# Reading the interface of a minibinder for molybdopterin synthase

The starting design is a helical minibinder of 91 residues that lies against the catalytic subunit of a metazoan molybdopterin synthase, mainly through its first helix. All structures and outcomes here are computed predictions about the interface, not measurements.

Target sequence: MFKTYLNEFMLTLTKEKLDVETALKFVVLPTTGGTSIFVGTTRNNFQNRNVVTLFYEAYEPMAKSEMLKISLEAQKKFNVARICIMHRLGEVPIAESSIIIACSSEHRSNAINAVEFLINELKSKVPIWKKEIYAEGDFTWKENPEVFWKC

Starting design: NAEKFYKLKLKIVRFLFLMYKNSEKLGLSEDLINTIEDIAQYISQDNSTPKGIYNKLKGFKEKLLKESPKYKKAADVADKFRKELAEVAKQ

Along binder helix 1, Y6 and L10 rest on target K125, while V13, R14 and F17 gather around target W129. Binder L18 and M19 touch target F148, and K21 forms a salt bridge with target E57. From helix 2, A40 meets target Y59 and S44 meets target M62. In the following loop, binder D46 pairs with target K69.

Each mutant is built on the incumbent, the best design so far, and compared with it. All mutations are in the binder.

## L18→M and S44→E

Do L18→M and S44→E leave the target more firmly bound than the starting design does? No, the predicted hold is less firm.

Binder E44 keeps target M62 and adds packing and a hydrogen bond with target Y59. However, M18 gives up leucine's contact with target F148 and only grazes target E57. Either mutation could be responsible, and neither is kept.

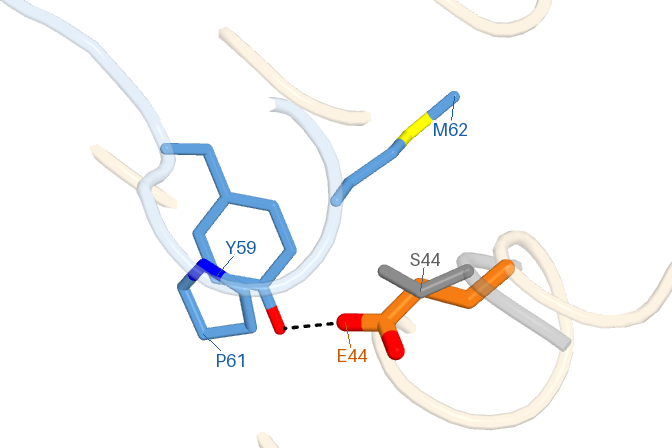
S44→E beside target Y59, P61 and M62, with the old side chain gray, the new one orange and target residues blue. The close-ups each come from a single predicted structure, whose polar contacts are dashed; some don't hold up in repeat predictions, and the text doesn't count them.

## S44→E and D46→N

What do S44→E and D46→N do to binding? They are predicted to impair it, so the starting design stays.

Binder E44 again hydrogen-bonds to target Y59, while neutral N46 replaces the salt bridge to target K69 with a hydrogen bond. Both mutants so far share E44, which suggests that glutamate suits this spot poorly, although neither tests it alone.

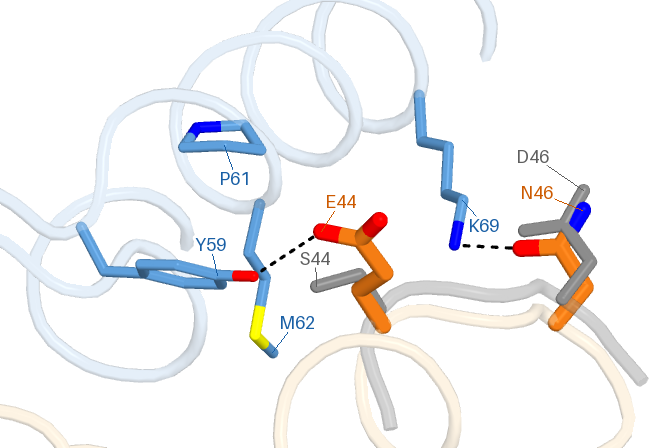
S44→E and D46→N with target Y59, P61, M62 and K69.

## L10→W and A40→W

Can you order L10→W with A40→W without worrying about losing binding? No, binding is expected to drop sharply, and the pair is discarded.

In the incumbent, L10 fits against target K125 and P127, and A40 against target Y59. The mutant cannot be placed reliably, so its contacts are unknown. Two bulky indole rings may be more than this interface can accommodate.

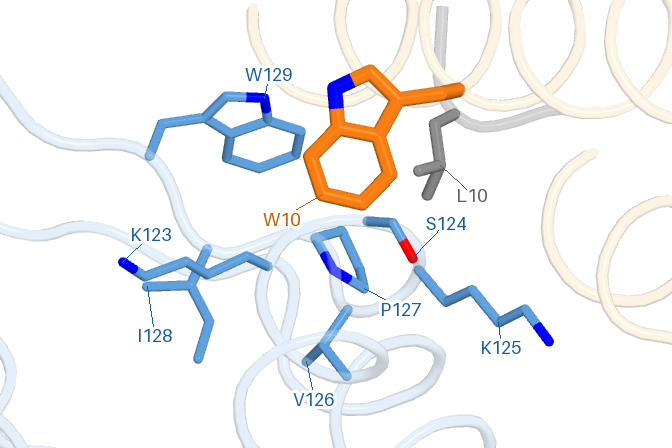
L10→W beside the target stretch from K123 to W129.

## A40→M and D46→F

With A40→M and D46→F, would the binder hold on more firmly? Yes, the modelled hold is firmer, and this mutant becomes the incumbent.

Binder M40 offers target Y59 a longer nonpolar side chain. F46 trades the salt bridge for packing against target K69, plausibly using the lysine's hydrocarbon stem. Elsewhere, binder F17 gains packing and Q41 a backbone hydrogen bond with target Y59, while I43 reaches target M62. Broader packing may explain the gain, but the credit belongs to the pair.

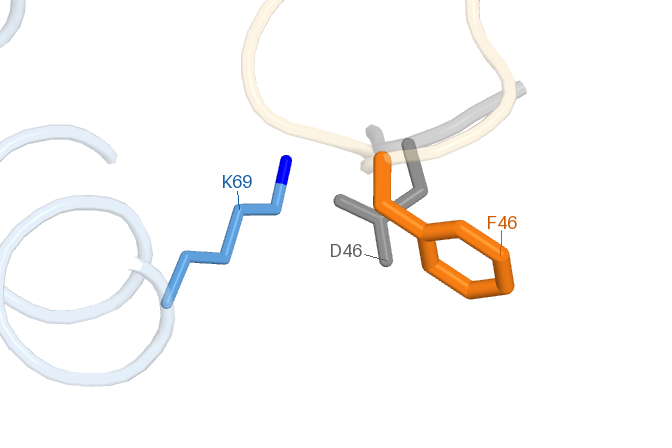
D46→F next to target K69.

## F17→P and F46→M

Is the mutant with F17→P and F46→M a stronger binder than the incumbent? No, it is predicted to be far weaker and is set aside.

Binder F17 spans target E57, A58, Y59 and W129, of which proline keeps only Y59. Proline also lacks the backbone hydrogen a helix needs, so it may distort helix 1. M46 still reaches target K69, but the salt bridge from binder K21 to target E57 disappears.

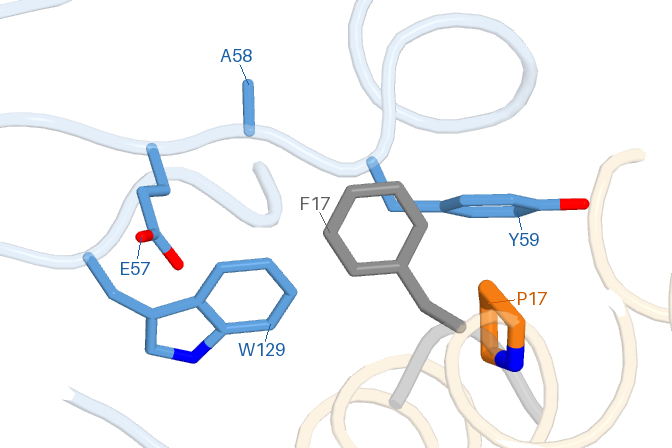
F17→P with target E57, A58, Y59 and W129.

## I43→L

Does I43→L leave the target more firmly bound? Yes, the prediction is for a firmer hold, and L43 joins M40 and F46 in the incumbent.

The direct contact does not explain this: in helix 2, isoleucine rests against target M62, whereas leucine hardly reaches it. Binder F46, however, gains target L68. Moving the side chain's branch away from the backbone may let the helix and neighboring loop settle better.

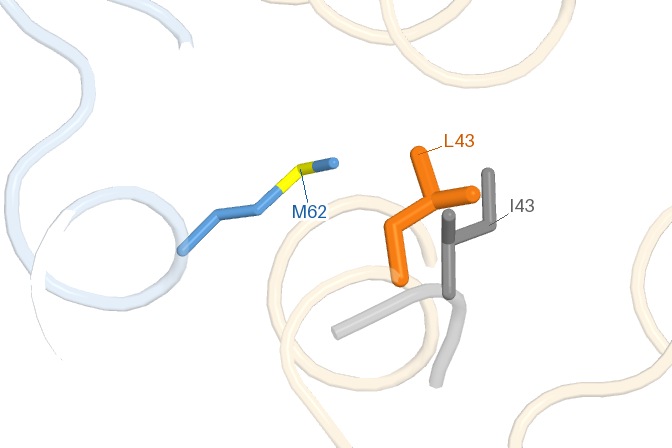
I43→L beside target M62.

## F17→N and F46→L

How does F17→N with F46→L compare with the incumbent? It probably underperforms by a wide margin, so both phenylalanines stay.

Small, polar N17 keeps target Y59 but loses target E57 and W129. L46 retains target S65 and K69, yet loses target L68 and the backbone hydrogen bond to K69. Both replacements reach less of the target than the rings do, a likely cause of the decline.

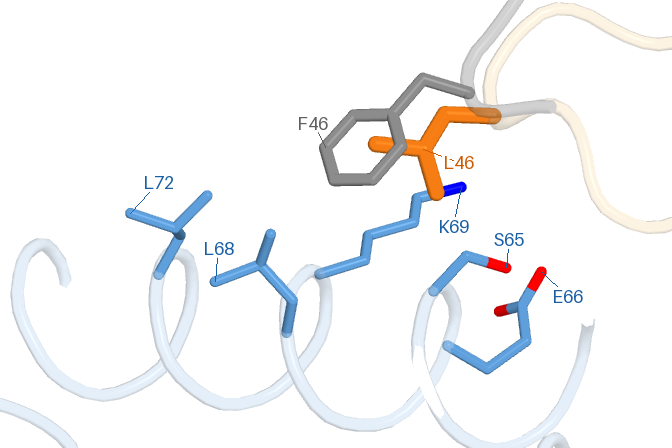
F46→L with target S65, E66, L68, K69 and L72.

## L18→V and K21→D

What happens to binding with L18→V and K21→D? It is predicted to suffer badly, and neither mutation is carried forward.

Binder L18 only brushes target N144 in the incumbent, while V18 lies against target E143, P145 and F148. D21, though, replaces the salt bridge to target E57 with a nearby negative charge. That repulsion plausibly outweighs the added packing.

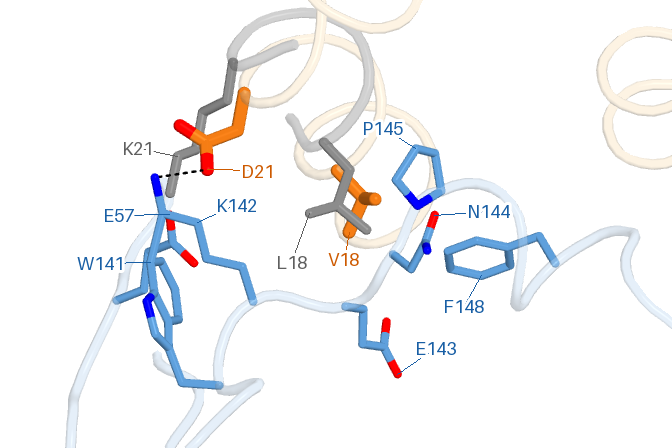
L18→V and K21→D with target E57, W141 through P145, and F148.

## F17→Y and Q45→E

Could you introduce F17→Y and Q45→E without sacrificing binding? Yes, predicted binding holds steady, though the incumbent keeps its place.

Binder Y17 preserves the ring's contacts with target E57, Y59 and W129 and adds a hydrogen bond to E57. In the loop, Q45 scarcely meets target K69 and E45 has no lasting partner, so little seems to be at stake there.

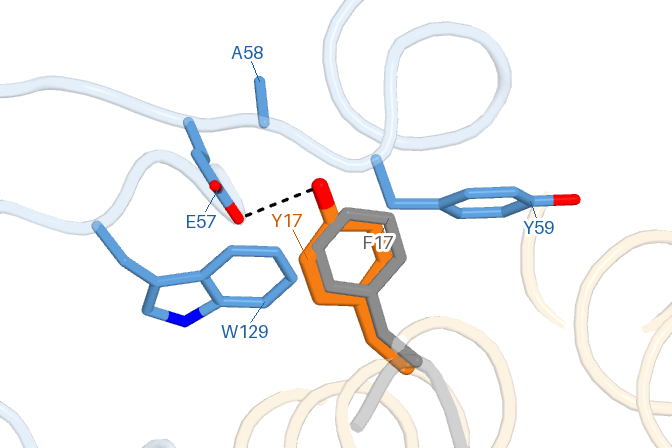
F17→Y with target E57, A58, Y59 and W129.

## F17→Y

Would F17→Y alone give a firmer grip? No, the modelled grip is about the same, and F17 remains.

The hydrogen bond to target E57 appears again, while binder V13 loses touch with target W129. A new hydrogen bond need not pay, since both partners must give up water to form it. The aromatic ring appears to matter more than the hydroxyl.

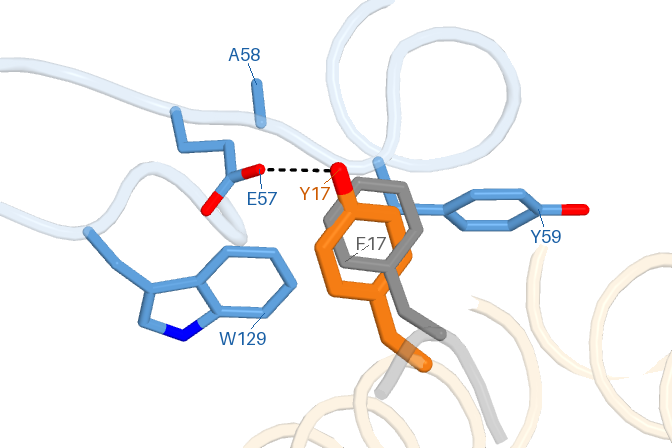
F17→Y among target E57, A58, Y59 and W129.

## F15→Y

Is the F15→Y mutant a stronger binder? No, it is computed to be equivalent and is not adopted.

This helix 1 ring moves from target F148 to target P145 and V147, and binder R14 and L18 also pick up P145. The result looks like an even exchange of contacts along one target loop.

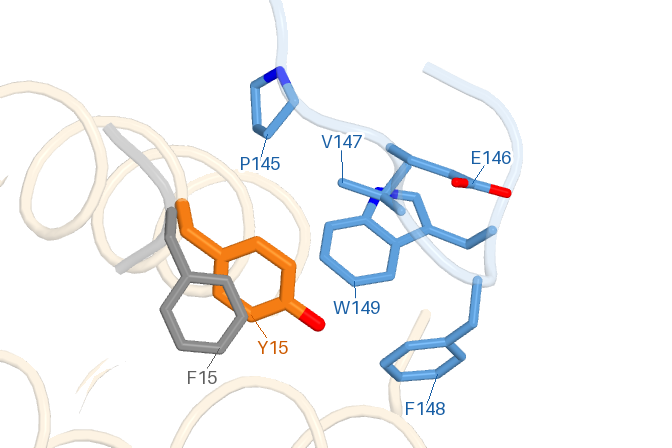
F15→Y beside target P145, E146, V147, F148 and W149.

## K9→H and F46→I

Do K9→H and F46→I secure the target more firmly? No, the predicted hold is far less firm, and the incumbent stands.

Binder K9 in helix 1 lies on target M62 and pairs with target E66, while F46 covers target S65, L68 and K69. The mutant has no trustworthy placement. Mostly neutral histidine may forfeit the salt bridge, and isoleucine may lack the ring's reach, but their effects cannot be separated.

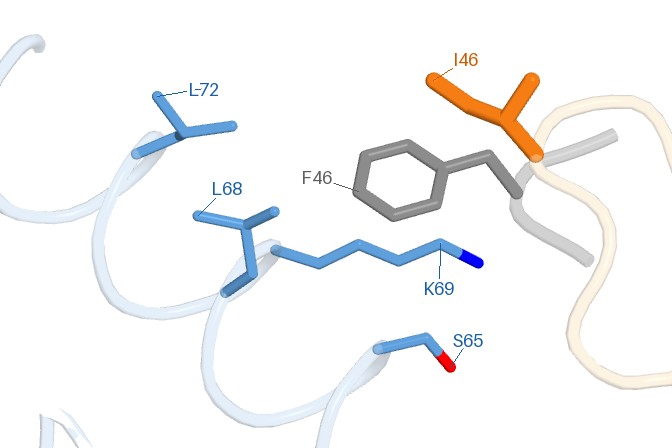
F46→I, laid onto the earlier design's pose, with target S65, L68, K69 and L72.

## K21→V

How does K21→V fare against the incumbent? It is expected to fall far short, so lysine stays.

Valine is short and uncharged, and it loses both the packing and the salt bridge with target E57. The binder shifts, breaking K9's salt bridge to target E66 and S44's hydrogen bonds with target M62 and S65. This single mutation suggests that K21 helps position the whole interface.

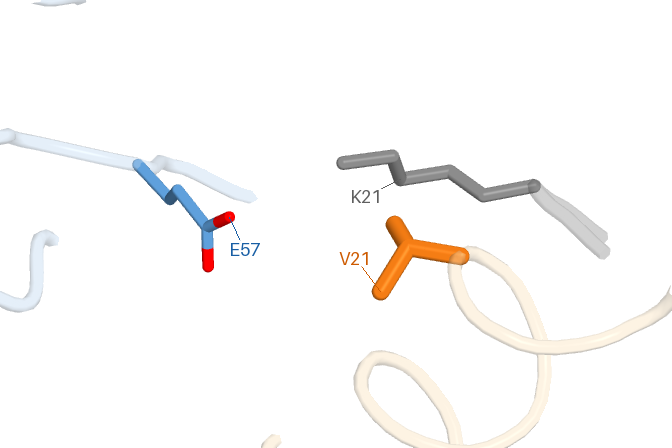
K21→V beside target E57.

## Y6→F and Q41→H

What effect do Y6→F and Q41→H have on binding? They greatly impair it in the prediction, and both are dropped.

Binder F6 still rests on target K125, and H41 in helix 2 keeps the backbone hydrogen bond to target Y59. Binder F46 loses target L68, but the contacts do not explain so large a decline.

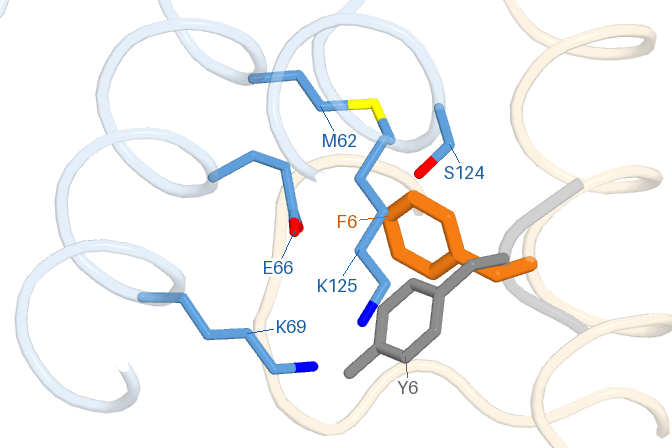
Y6→F with target M62, E66, K69, S124 and K125.

## Y6→R

Can you order Y6→R without fear of losing binding? Yes, binding is expected to hold steady, which leaves the incumbent unchanged.

Arginine keeps the contact with target K125 and forms salt bridges with target E66 and E73. It also brings positive charge near K125, while binder E3 comes close to the like-charged target E121. Attraction and repulsion may roughly cancel.

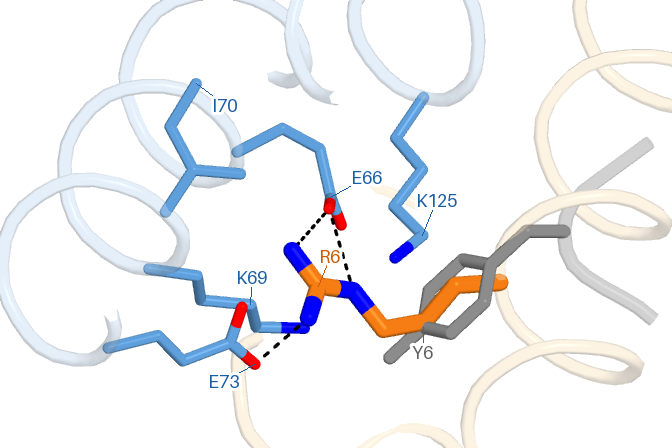
Y6→R with target E66, K69, I70, E73 and K125.

## Y6→A and A74→F

Would Y6→A with A74→F hold the target more firmly? Yes, the predicted hold is firmer, and both mutations are carried forward.

Even small A6 touches target K125. In helix 4, A74 has no stable partner, whereas F74 reaches target V147 and F148. This added hydrophobic contact is a plausible source of the gain, although neither mutation is tested alone.

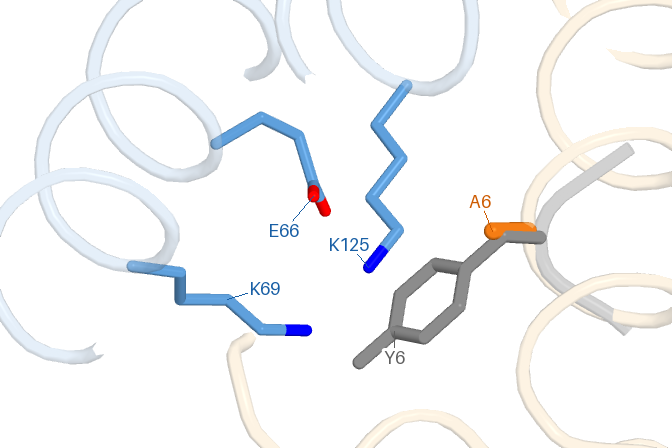
Y6→A with target E66, K69 and K125.

## What this target wants from a binder

The best design overall carries Y6→A, A40→M, I43→L, D46→F and A74→F. It is predicted to bind far better than the starting design, with a confidently modelled interface.

Final design: NAEKFAKLKLKIVRFLFLMYKNSEKLGLSEDLINTIEDIMQYLSQFNSTPKGIYNKLKGFKEKLLKESPKYKKFADVADKFRKELAEVAKQ

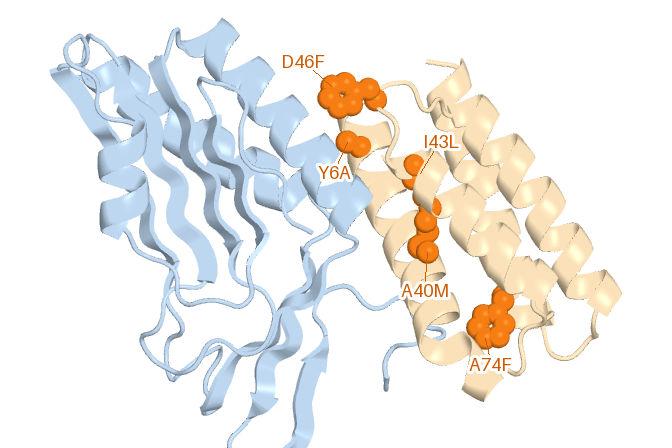
The final complex, with the target pale blue, the binder pale orange and side chains that differ from the start as orange spheres.

The predictions favor aromatic side chains at three target patches. Binder position 17 takes phenylalanine or tyrosine against target Y59 and W129. F46 lies along the target helix bearing L68 and K69, and F74 joins F15 at target V147 and F148. In helix 2, the favored design has methionine at 40 and leucine at 43, the only mutation to improve the prediction on its own.

They also favor lysine at binder position 21, opposite target E57, and retain K9 opposite target E66. Position 6 is more permissive, accepting arginine or, alongside F74, alanine.

The clearest thing to avoid is replacing K21. Paired mutations also caution against removing the rings at 17 and 46, placing tryptophans at 10 and 40, putting glutamate at 44, or combining F6 with H41. Added hydrogen bonds and salt bridges bring no reliable benefit here; the predicted gains accompany wider nonpolar packing with the salt bridge to target E57 intact.